Substitutions in a nanobody designed against an Acetobacteraceae phage tail assembly protein

The starting design was a nanobody (VHH) of 117 residues, modelled against a phage tail assembly protein from Acetobacteraceae with its CDR loops lying on a largely helical surface.

Target sequence: MTAPVVNGAATPATTPAASAAVARPDRPTLPAGAEYLADGSVKVTLQYPVEQKSIVNGTPQTEQVGSIVLNRLKGRGITEMLNAQGEGNRIRAMLEASAGMTGPKADALLGDMDGADFLLLSEVASTFLKRGAKTGQSS

Starting nanobody: QVQLVESGGGLVQAGGSLRLSCAASGIPLILATSAWYRQDPGKQRALVARIKLAGTTEYDDSVKGRFTISRDNAKNTVHLQMNSLKPEDTAVYYCNAYSVVLLKDYWGQGTQVTVSS

Folding the sequences together gives this model.
Amino acid sequence: MTAPVVNGAATPATTPAASAAVARPDRPTLPAGAEYLADGSVKVTLQYPVEQKSIVNGTPQTEQVGSIVLNRLKGRGITEMLNAQGEGNRIRAMLEASAGMTGPKADALLGDMDGADFLLLSEVASTFLKRGAKTGQSS
Amino acid sequence: QVQLVESGGGLVQAGGSLRLSCAASGIPLILATSAWYRQDPGKQRALVARIKLAGTTEYDDSVKGRFTISRDNAKNTVHLQMNSLKPEDTAVYYCNAYSVVLLKDYWGQGTQVTVSS
């Protein structure tokens, strides 16, 4: 698999381009609003951006959050999720671990998010938890 | 404690329809990936249809256009509407839910679907 070639200075292929979903059959199909990035993480575009307010050097700031990048969970993220108390907190912990964010600002972001966007993020993150299709009794 | 209870299976003539239902307790299906699998004698269970947290659906190629998976979050049920049934659809159908809060797959006991020619 070759990388796209610049005329006169071709870069040797890499592959994967495409890692294109075709080249990686274990790579789940993403819902609308989500797309794979080159490193295998997933960018989820929010339909309803979240306004976050903060204080920077004593000055109030307002920013829009229009997308979240989710990564595969590591064991620490799984542990944090399982240690969280209550179903809602477990989902929040999963999303925070996948997005690599923590603390009151992260809690506020997820808490202010539209429910449809929250469920879209949760769907994408949960895809990272699956190892493969289950066919019933293991052989 | 999580339980999945299937219903709606039975005997039907080819070309007919059935609606399978799966009632879940102990797990909110809005926080689960729900699916229907089928099992033929001597074989592993195979995915028929899946519905994910945001409502994204996936179907085996053999049932596309004939089967529809849906979830009723208020009743905490998932359904499989099976239309234009063929004898090849005869199998035991199992409800499956993967809970993202419990990190575990759950299975029902199965319901028999038999399609006669």
């Amino acid at each position: 698999m070759t990388a796209p070639v610049v005329n006169g200075a071709a870069t040797p292929a890499t592959t994967p381009a495409a890692s294109a979903a075709v080249a990686r059959p274990d790579r789940p199909t993403l819902p609308a609003g989500a797309e794979y990035l080159a490193d295998g993480s997933v960018k989820v575009t929010l339909q309803y951006p979240v306004e976050q307010k903060s204080i920077v050097n004593g000055t109030p700031q307002t920013e829009q959050v229009g997308s979240i990048v989710l990564n595969r969970l590591k064991g620490r993220g799984i542990t944090e999720m399982l240690n969280a108390q209550g179903e809602g907190n477990r989902i929040r912990a999963m999303l925070e671990a996948s997005a690599g964010m923590t603390g009151p600002k992260a809690d506020a972001l997820l808490g202010d998010m539209d429910g449809a966007d929250f469920l879209l993020l949760s769907e994408v993150a949960s895809t990272f938890l699956k190892r493969g299709a289950k066919t019933g009794q293991s052989s | 404690q999580v339980q999945l209870v299937e219903s709606g299976g039975g005997l039907v003539q080819a070309g007919g329809s059935l609606r399978l239902s799966c009632a879940a307790s102990g797990i909110p299906l809005i926080l689960a990936t729900s699916a229907w699998y089928r099992q033929d004698p001597g074989k592993q269970r195979a995915l028929v249809a899946r519905i994910k947290l945001a409502g994204t659906t996936e179907y085996d190629d053999s049932v596309k256009g004939r089967f529809t998976i849906s979830r009723d979050n208020a009743k905490n049920t998932v359904h499989l509407q099976m239309n234009s049934l063929k004898p090849e659809d005869t199998a035991v159908y199992y409800c499956n839910a993967y809970s993202v809060v419990l990190l575990k797959d759950y299975w029902g006991q199965g319901t028999q679907v038999t399609v006669s020619s």

Numbering runs sequentially along each chain, not by an antibody scheme. In CDR2, K52, L53, A54 and T56 gathered around the target's E123, and all but K52 hydrogen-bonded to it. In CDR3, V100 lay against the target's I91, M94 and S126, V101 against E87, R90 and I91, L103 against M81 and L82, and Y98 against L129. I30 of CDR1 touched the target's L119, and a few framework residues reached the target's tail at K134 to G136. All structures were predicted, and every outcome comes from comparing computed interface scores, not from measurement.

Trial 1 combined I30W, A54N, V101I and D105W and came out far behind in the prediction. The model could no longer place the nanobody reliably. Three substitutions enlarged residues already in contact with the target, while D105 had no steady partner. Crowding is plausible, but no single substitution can be blamed.

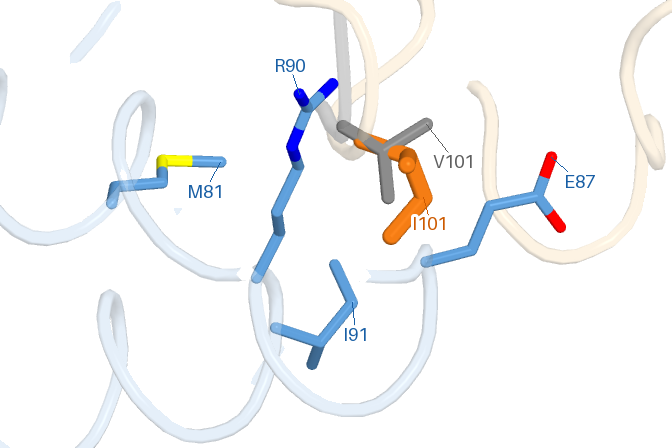
V101I laid onto the starting pose near the target's M81, E87, R90 and I91, with the old side chain gray, the new one orange and target residues blue. Here and below, any dashes link polar atoms that lie close in one sampled model; a bond that most other predictions lack is treated as absent in the text.

Trial 2, T33I in CDR1, gave a predicted gain and became the running best. Threonine had only grazed the target's S126, whereas isoleucine rested against K130, and the backbone of the nanobody's G55 gained a hydrogen bond to the target's E123. Lysine carries its charge on a long hydrocarbon stem, which probably suited the larger, nonpolar side chain.

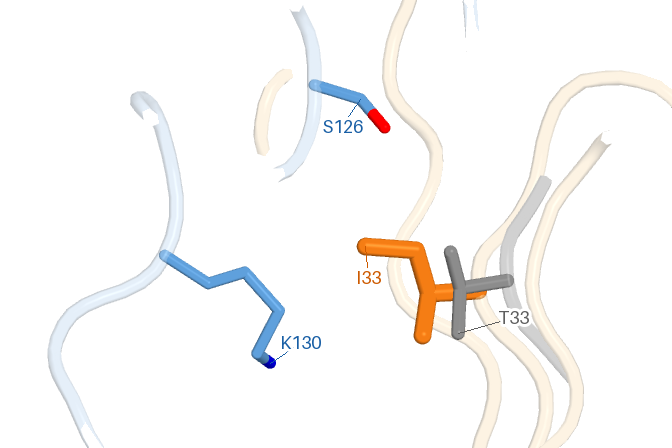
T33I with the target's S126 and K130.

Trial 3 tried T56I in CDR2, and predicted affinity fell sharply. Threonine had touched the target's T29 and hydrogen-bonded to E123 through both backbone and side chain. The variant had no dependable placement. Isoleucine is branched like threonine but lacks the hydroxyl, so a lost bond to the carboxylate is a likely cause.

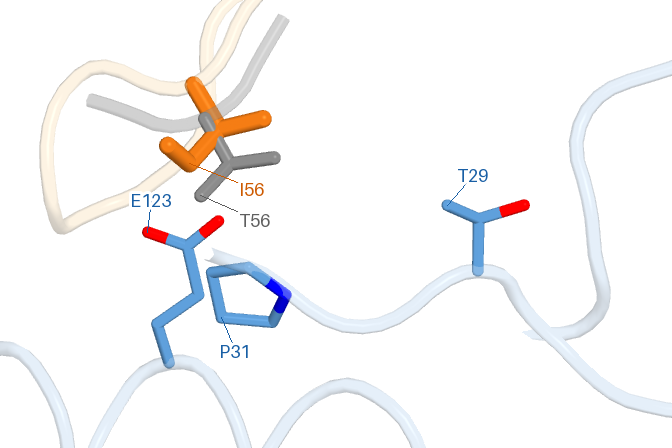
T56I with the target's T29, P31 and E123.

In trial 4, T56S left the prediction about level, and threonine stayed. Serine kept the side-chain hydrogen bond to the target's E123 but gave up the backbone bond and the contact with T29, while the nanobody's L103 picked up the target's L129. Set beside isoleucine, this suggests that the hydroxyl mattered more than the methyl group.

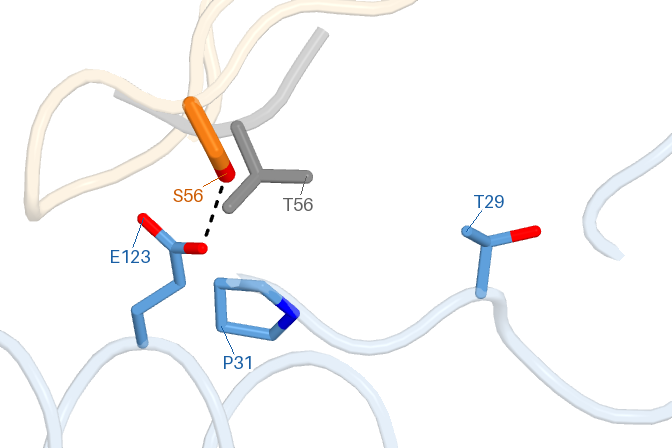
T56S with the target's T29, P31 and E123.

Trial 5, I33D, was inferior to the running best by the score. Aspartate replaced the nonpolar contact with a salt bridge to the target's K130, but the nanobody shifted. Its L31 gained contact with the target's E87, its R50 came close to the like charge of K130, and the hydrogen bonds from L53 and G55 to E123 and from K52 to the T29 backbone disappeared. The salt bridge apparently did not repay the disturbance to CDR2.

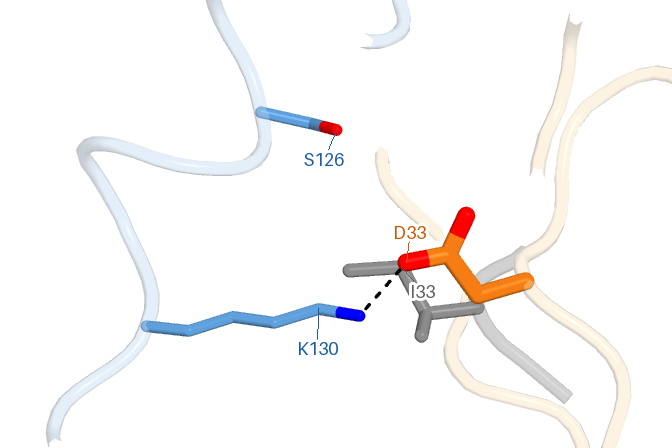
I33D with the target's S126 and K130.

Trial 6 made A54V in CDR2, a large predicted loss. Alanine had sat against the target's L120 and E123, with its backbone bonded to E123. With valine, no convincing arrangement of the complex emerged. The site probably has too little room for a branched side chain while the backbone stays so close to the glutamate.

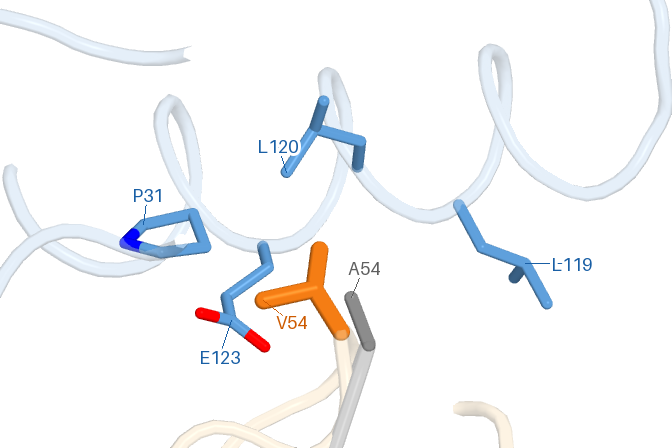
A54V laid onto the earlier pose, with the target's P31, L119, L120 and E123.

With Y98R in CDR3, trial 7 came out behind in the prediction. In the running best, tyrosine lay against the target's K130, but arginine found no steady partner. The nanobody moved, and although L103 reached the target's L129, V100 left I91, and K52 and G55 lost their hydrogen bonds to T29 and E123. A positive charge is presumably a poor substitute for an aromatic ring beside a lysine.

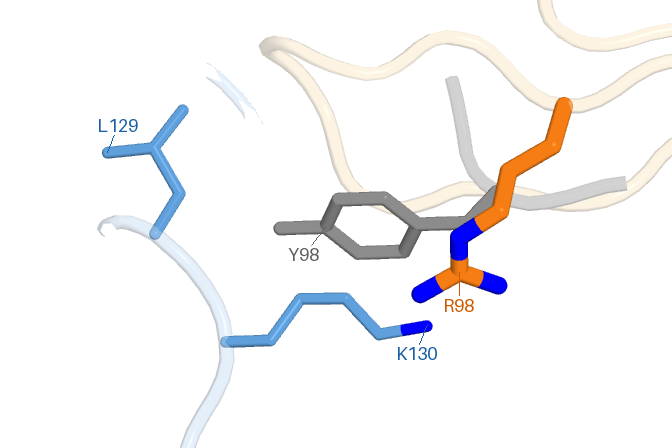
Y98R with the target's L129 and K130.

Trial 8, L103A in CDR3, was predicted to destabilize the complex greatly. Leucine had covered the target's M81 and L82, and alanine made no lasting contact. The nanobody again shifted, losing the same K52, G55 and V100 contacts as in trial 7. Leucine's reach into this hydrophobic patch appears to help hold the whole interface in position.

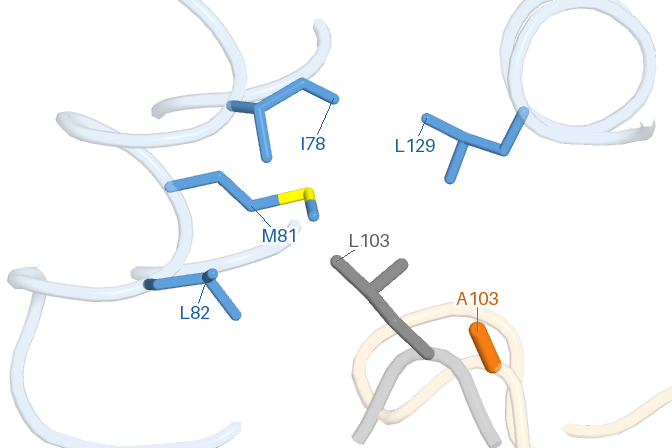
L103A with the target's I78, M81, L82 and L129.

Trial 9 introduced L53P in CDR2 and fell far behind in the prediction. Leucine had rested on the target's S122 and E123, with a backbone hydrogen bond to E123, and the proline variant could not be placed with any certainty. Proline has no backbone NH to offer a carboxylate and restricts the loop's shape, either of which could explain the result.

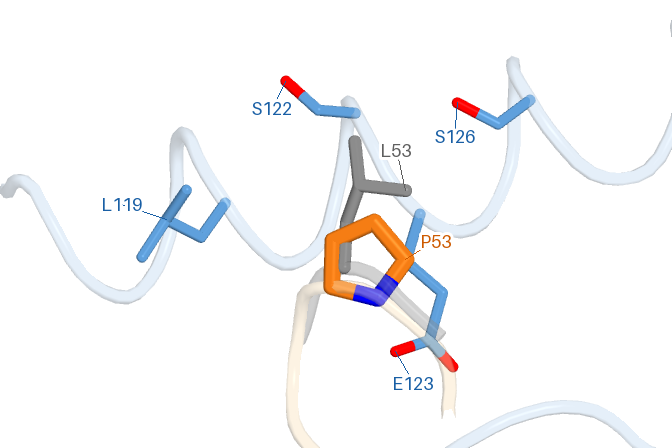
L53P with the target's L119, S122, E123 and S126.

In trial 10, Y98W raised predicted affinity and joined T33I in the running best. Where tyrosine had contacted only the target's K130, tryptophan spanned both L129 and K130. The broader ring seems well matched to a leucine beside a lysine stem, enough to outweigh the loss of the backbone hydrogen bond from the nanobody's V101 to the target's R90.

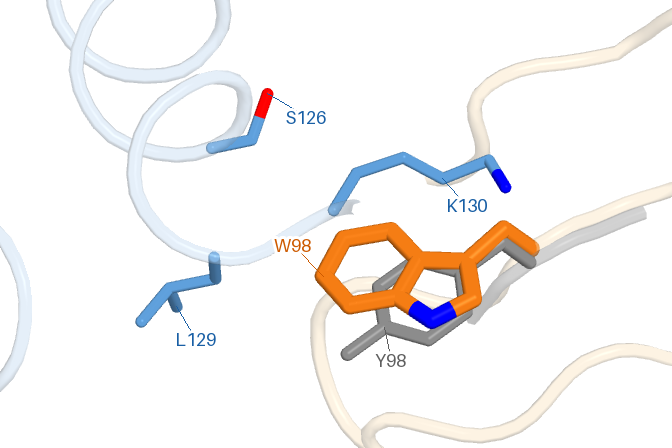
Y98W with the target's S126, L129 and K130.

Trial 11 combined L31Y, G55L, V101G and D105E. The set was superior by the score, and all four were carried forward. In CDR1, L31 had touched only the target's I91, whereas tyrosine spread across E87, I91, F118 and L119. In CDR3, glycine at 101 traded valine's contacts with E87 and I91 for backbone hydrogen bonds to E87 and R90. The nanobody's S99 also bonded to E87, and L103 reached L129.

There were costs too. L55 merely brushed the target's E123, to which glycine had hydrogen-bonded, and E105 gave up aspartate's salt bridge to K130 for faint contact with S138 and S139. The nanobody's K52 and E58 lost their hydrogen bonds to the target's T29. The wider aromatic contact and new bonds around E87 may account for the gain, but no substitution was tested alone.

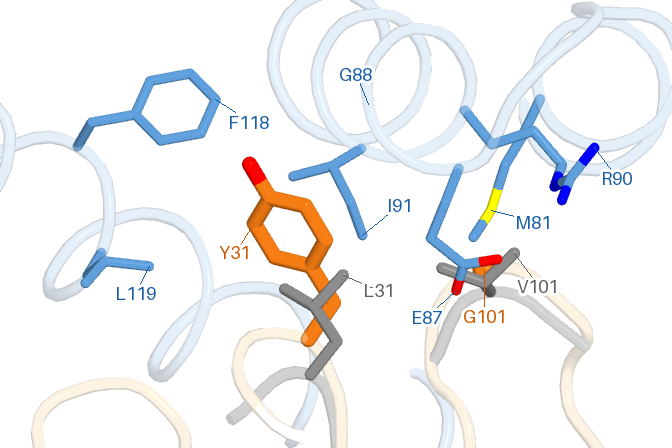
V101G and L31Y with the target's M81, E87, G88, R90, I91, F118 and L119.

Trial 12, L53Y, brought a steep predicted loss. Tyrosine kept leucine's contacts with the target's S122 and E123 and added L119, but the backbone hydrogen bond to E123 was gone. The nanobody's Y31 lost L119, V100 lost I91 and P28 lost E87, despite new contacts from Y31 to G88 and from L102 to E87 and R90. The bulkier ring may have pushed its neighbors out of place.

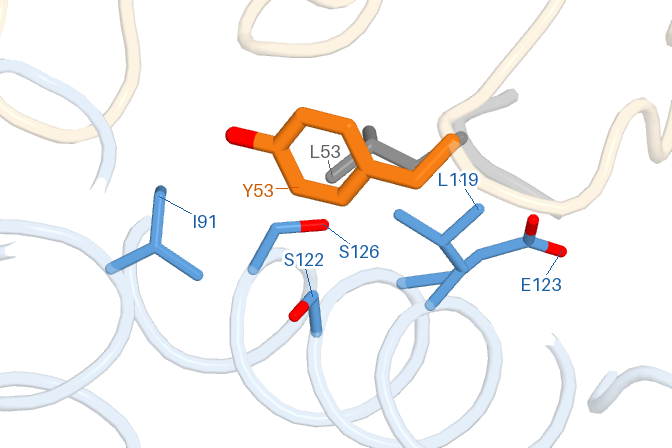
L53Y with the target's I91, L119, S122, E123 and S126.

Trial 13, P28Y in CDR1, made no appreciable difference to the prediction and was not kept. Tyrosine touched the target's E87 as proline had, and added a backbone hydrogen bond to it. However, the nanobody's S99 and G101 lost their bonds to E87, and Y31 exchanged the target's L119 for G88. These changes seem to have cancelled out.

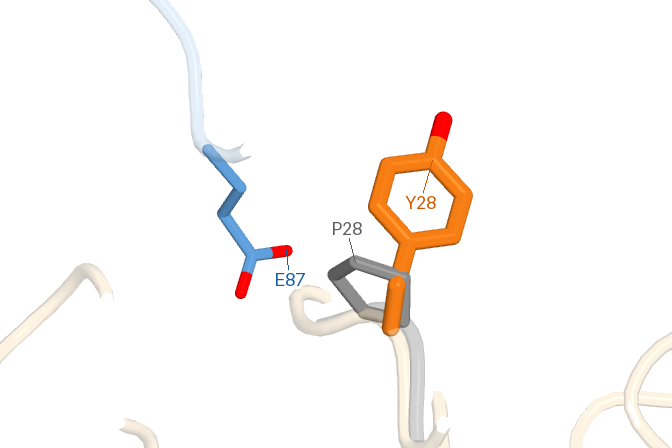
P28Y with the target's E87.

Trial 14 put P28G at the same position, and predicted affinity held about steady, so proline remained. Glycine lacked proline's side-chain contact with the target's E87 but made the backbone bond, with the same changes at the nanobody's Y31, S99 and G101. That pattern probably came from freeing the backbone NH, whatever the side chain.

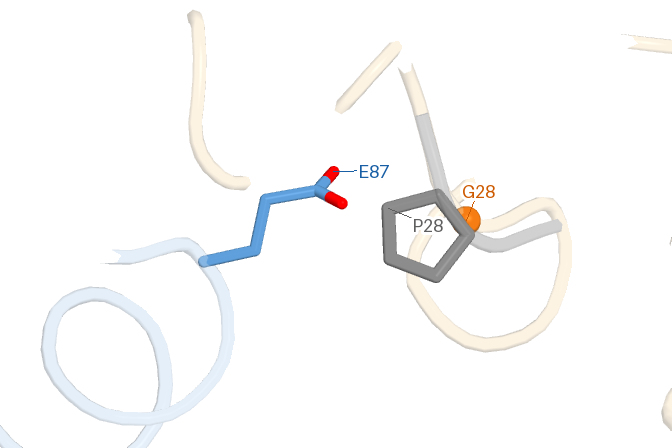
P28G with the target's E87.

Trial 15 repeated T56I on the newer running best, and it was inferior by the score, though less severely than in trial 3. This time the variant could be placed, with isoleucine against the target's P31 and E123 but without threonine's hydrogen bond to E123. Nonpolar contact apparently could not replace the hydroxyl.

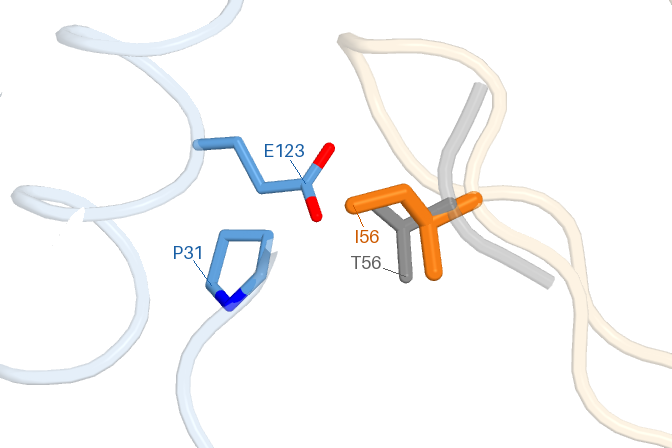
T56I with the target's P31 and E123.

In trial 16, L103P was predicted to destabilize the complex. Leucine by then lay against the target's M81, L82 and L129, whereas proline only skimmed M81 and L82. Like alanine, it was probably too short to fill the patch.

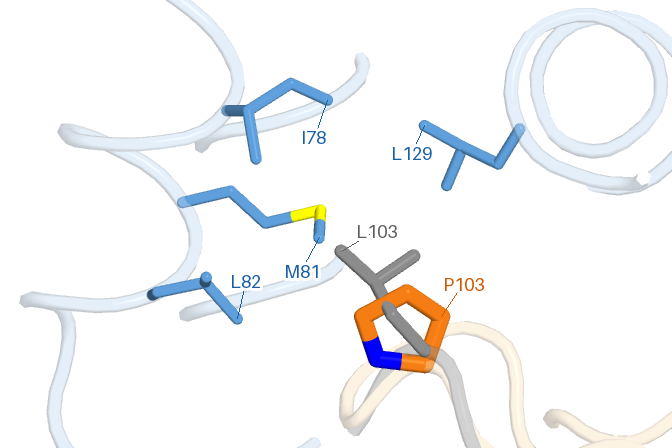
L103P with the target's I78, M81, L82 and L129.

Trial 17, P28K, came out roughly even in the prediction and was not adopted. Lysine touched the target's E87 and bonded to it through the backbone, with the same rearrangement seen for tyrosine and glycine. Despite the opposite charges, no salt bridge appeared.

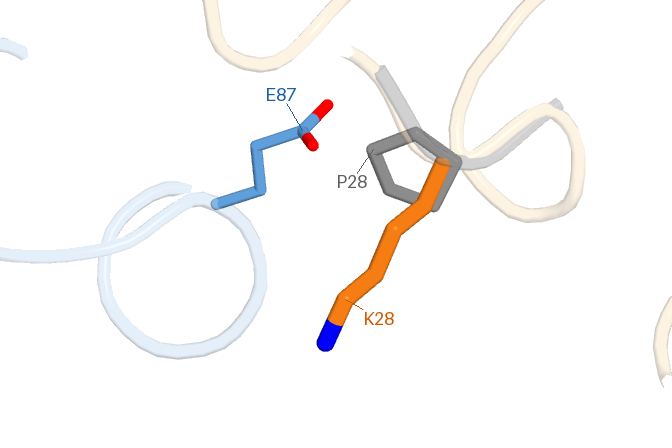
P28K with the target's E87.

Trial 18 combined L53D, N96G, S99H and L103I, and predicted affinity dropped heavily. The model settled on no reliable complex. Aspartate put a negative charge where leucine had met the target's E123, histidine replaced the serine bonded to E87, and isoleucine reshaped the side chain covering M81, L82 and L129. N96 had no steady target contact. Charge repulsion is one candidate, but the effects cannot be separated.

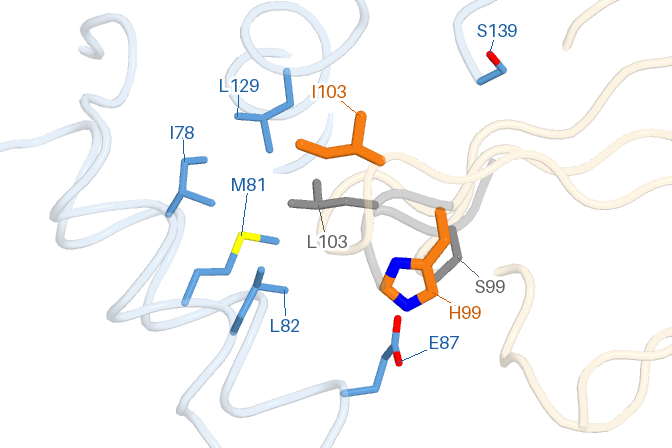
L103I and S99H laid onto the earlier pose, with the target's I78, M81, L82, E87, L129 and S139.

The best design overall was that of trial 11, carrying L31Y, T33I, G55L, Y98W, V101G and D105E. It came out far ahead of the start in the prediction, with a confidently modelled interface.

Final nanobody: QVQLVESGGGLVQAGGSLRLSCAASGIPLIYAISAWYRQDPGKQRALVARIKLALTTEYDDSVKGRFTISRDNAKNTVHLQMNSLKPEDTAVYYCNAWSVGLLKEYWGQGTQVTVSS

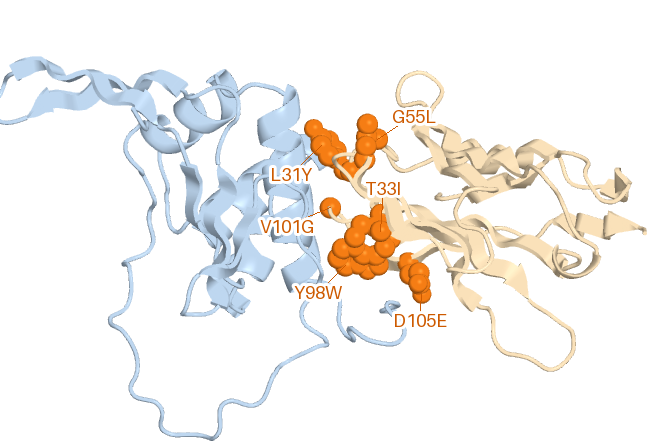
The final complex, with the target pale blue, the nanobody pale orange and the side chains that differ from the start as orange spheres.

The predictions favor a binder that surrounds the target's E123 with hydrogen bonds from CDR2. That meant leucine at 53, a small alanine at 54 and a hydroxyl at 56, from threonine or serine. They also favor hydrophobic cover from CDR3: leucine at 103 on the target's M81, L82 and L129, tryptophan at 98 on L129 and K130, and valine at 100 on I91, M94 and S126. Tyrosine at 31 over the target's I91, F118 and L119, and glycine at 101 bonded to E87 and R90, were supported only as part of a group. Isoleucine was preferred at 33, although it was not among the final design's steady contacts, and position 28 tolerated very different side chains.

The predictions argue against proline or tyrosine at 53, added bulk at 54, removing the hydroxyl at 56 and shortening the side chain at 103. Near the target's K130, they favor nonpolar and aromatic contact over either aspartate at 33 or arginine at 98.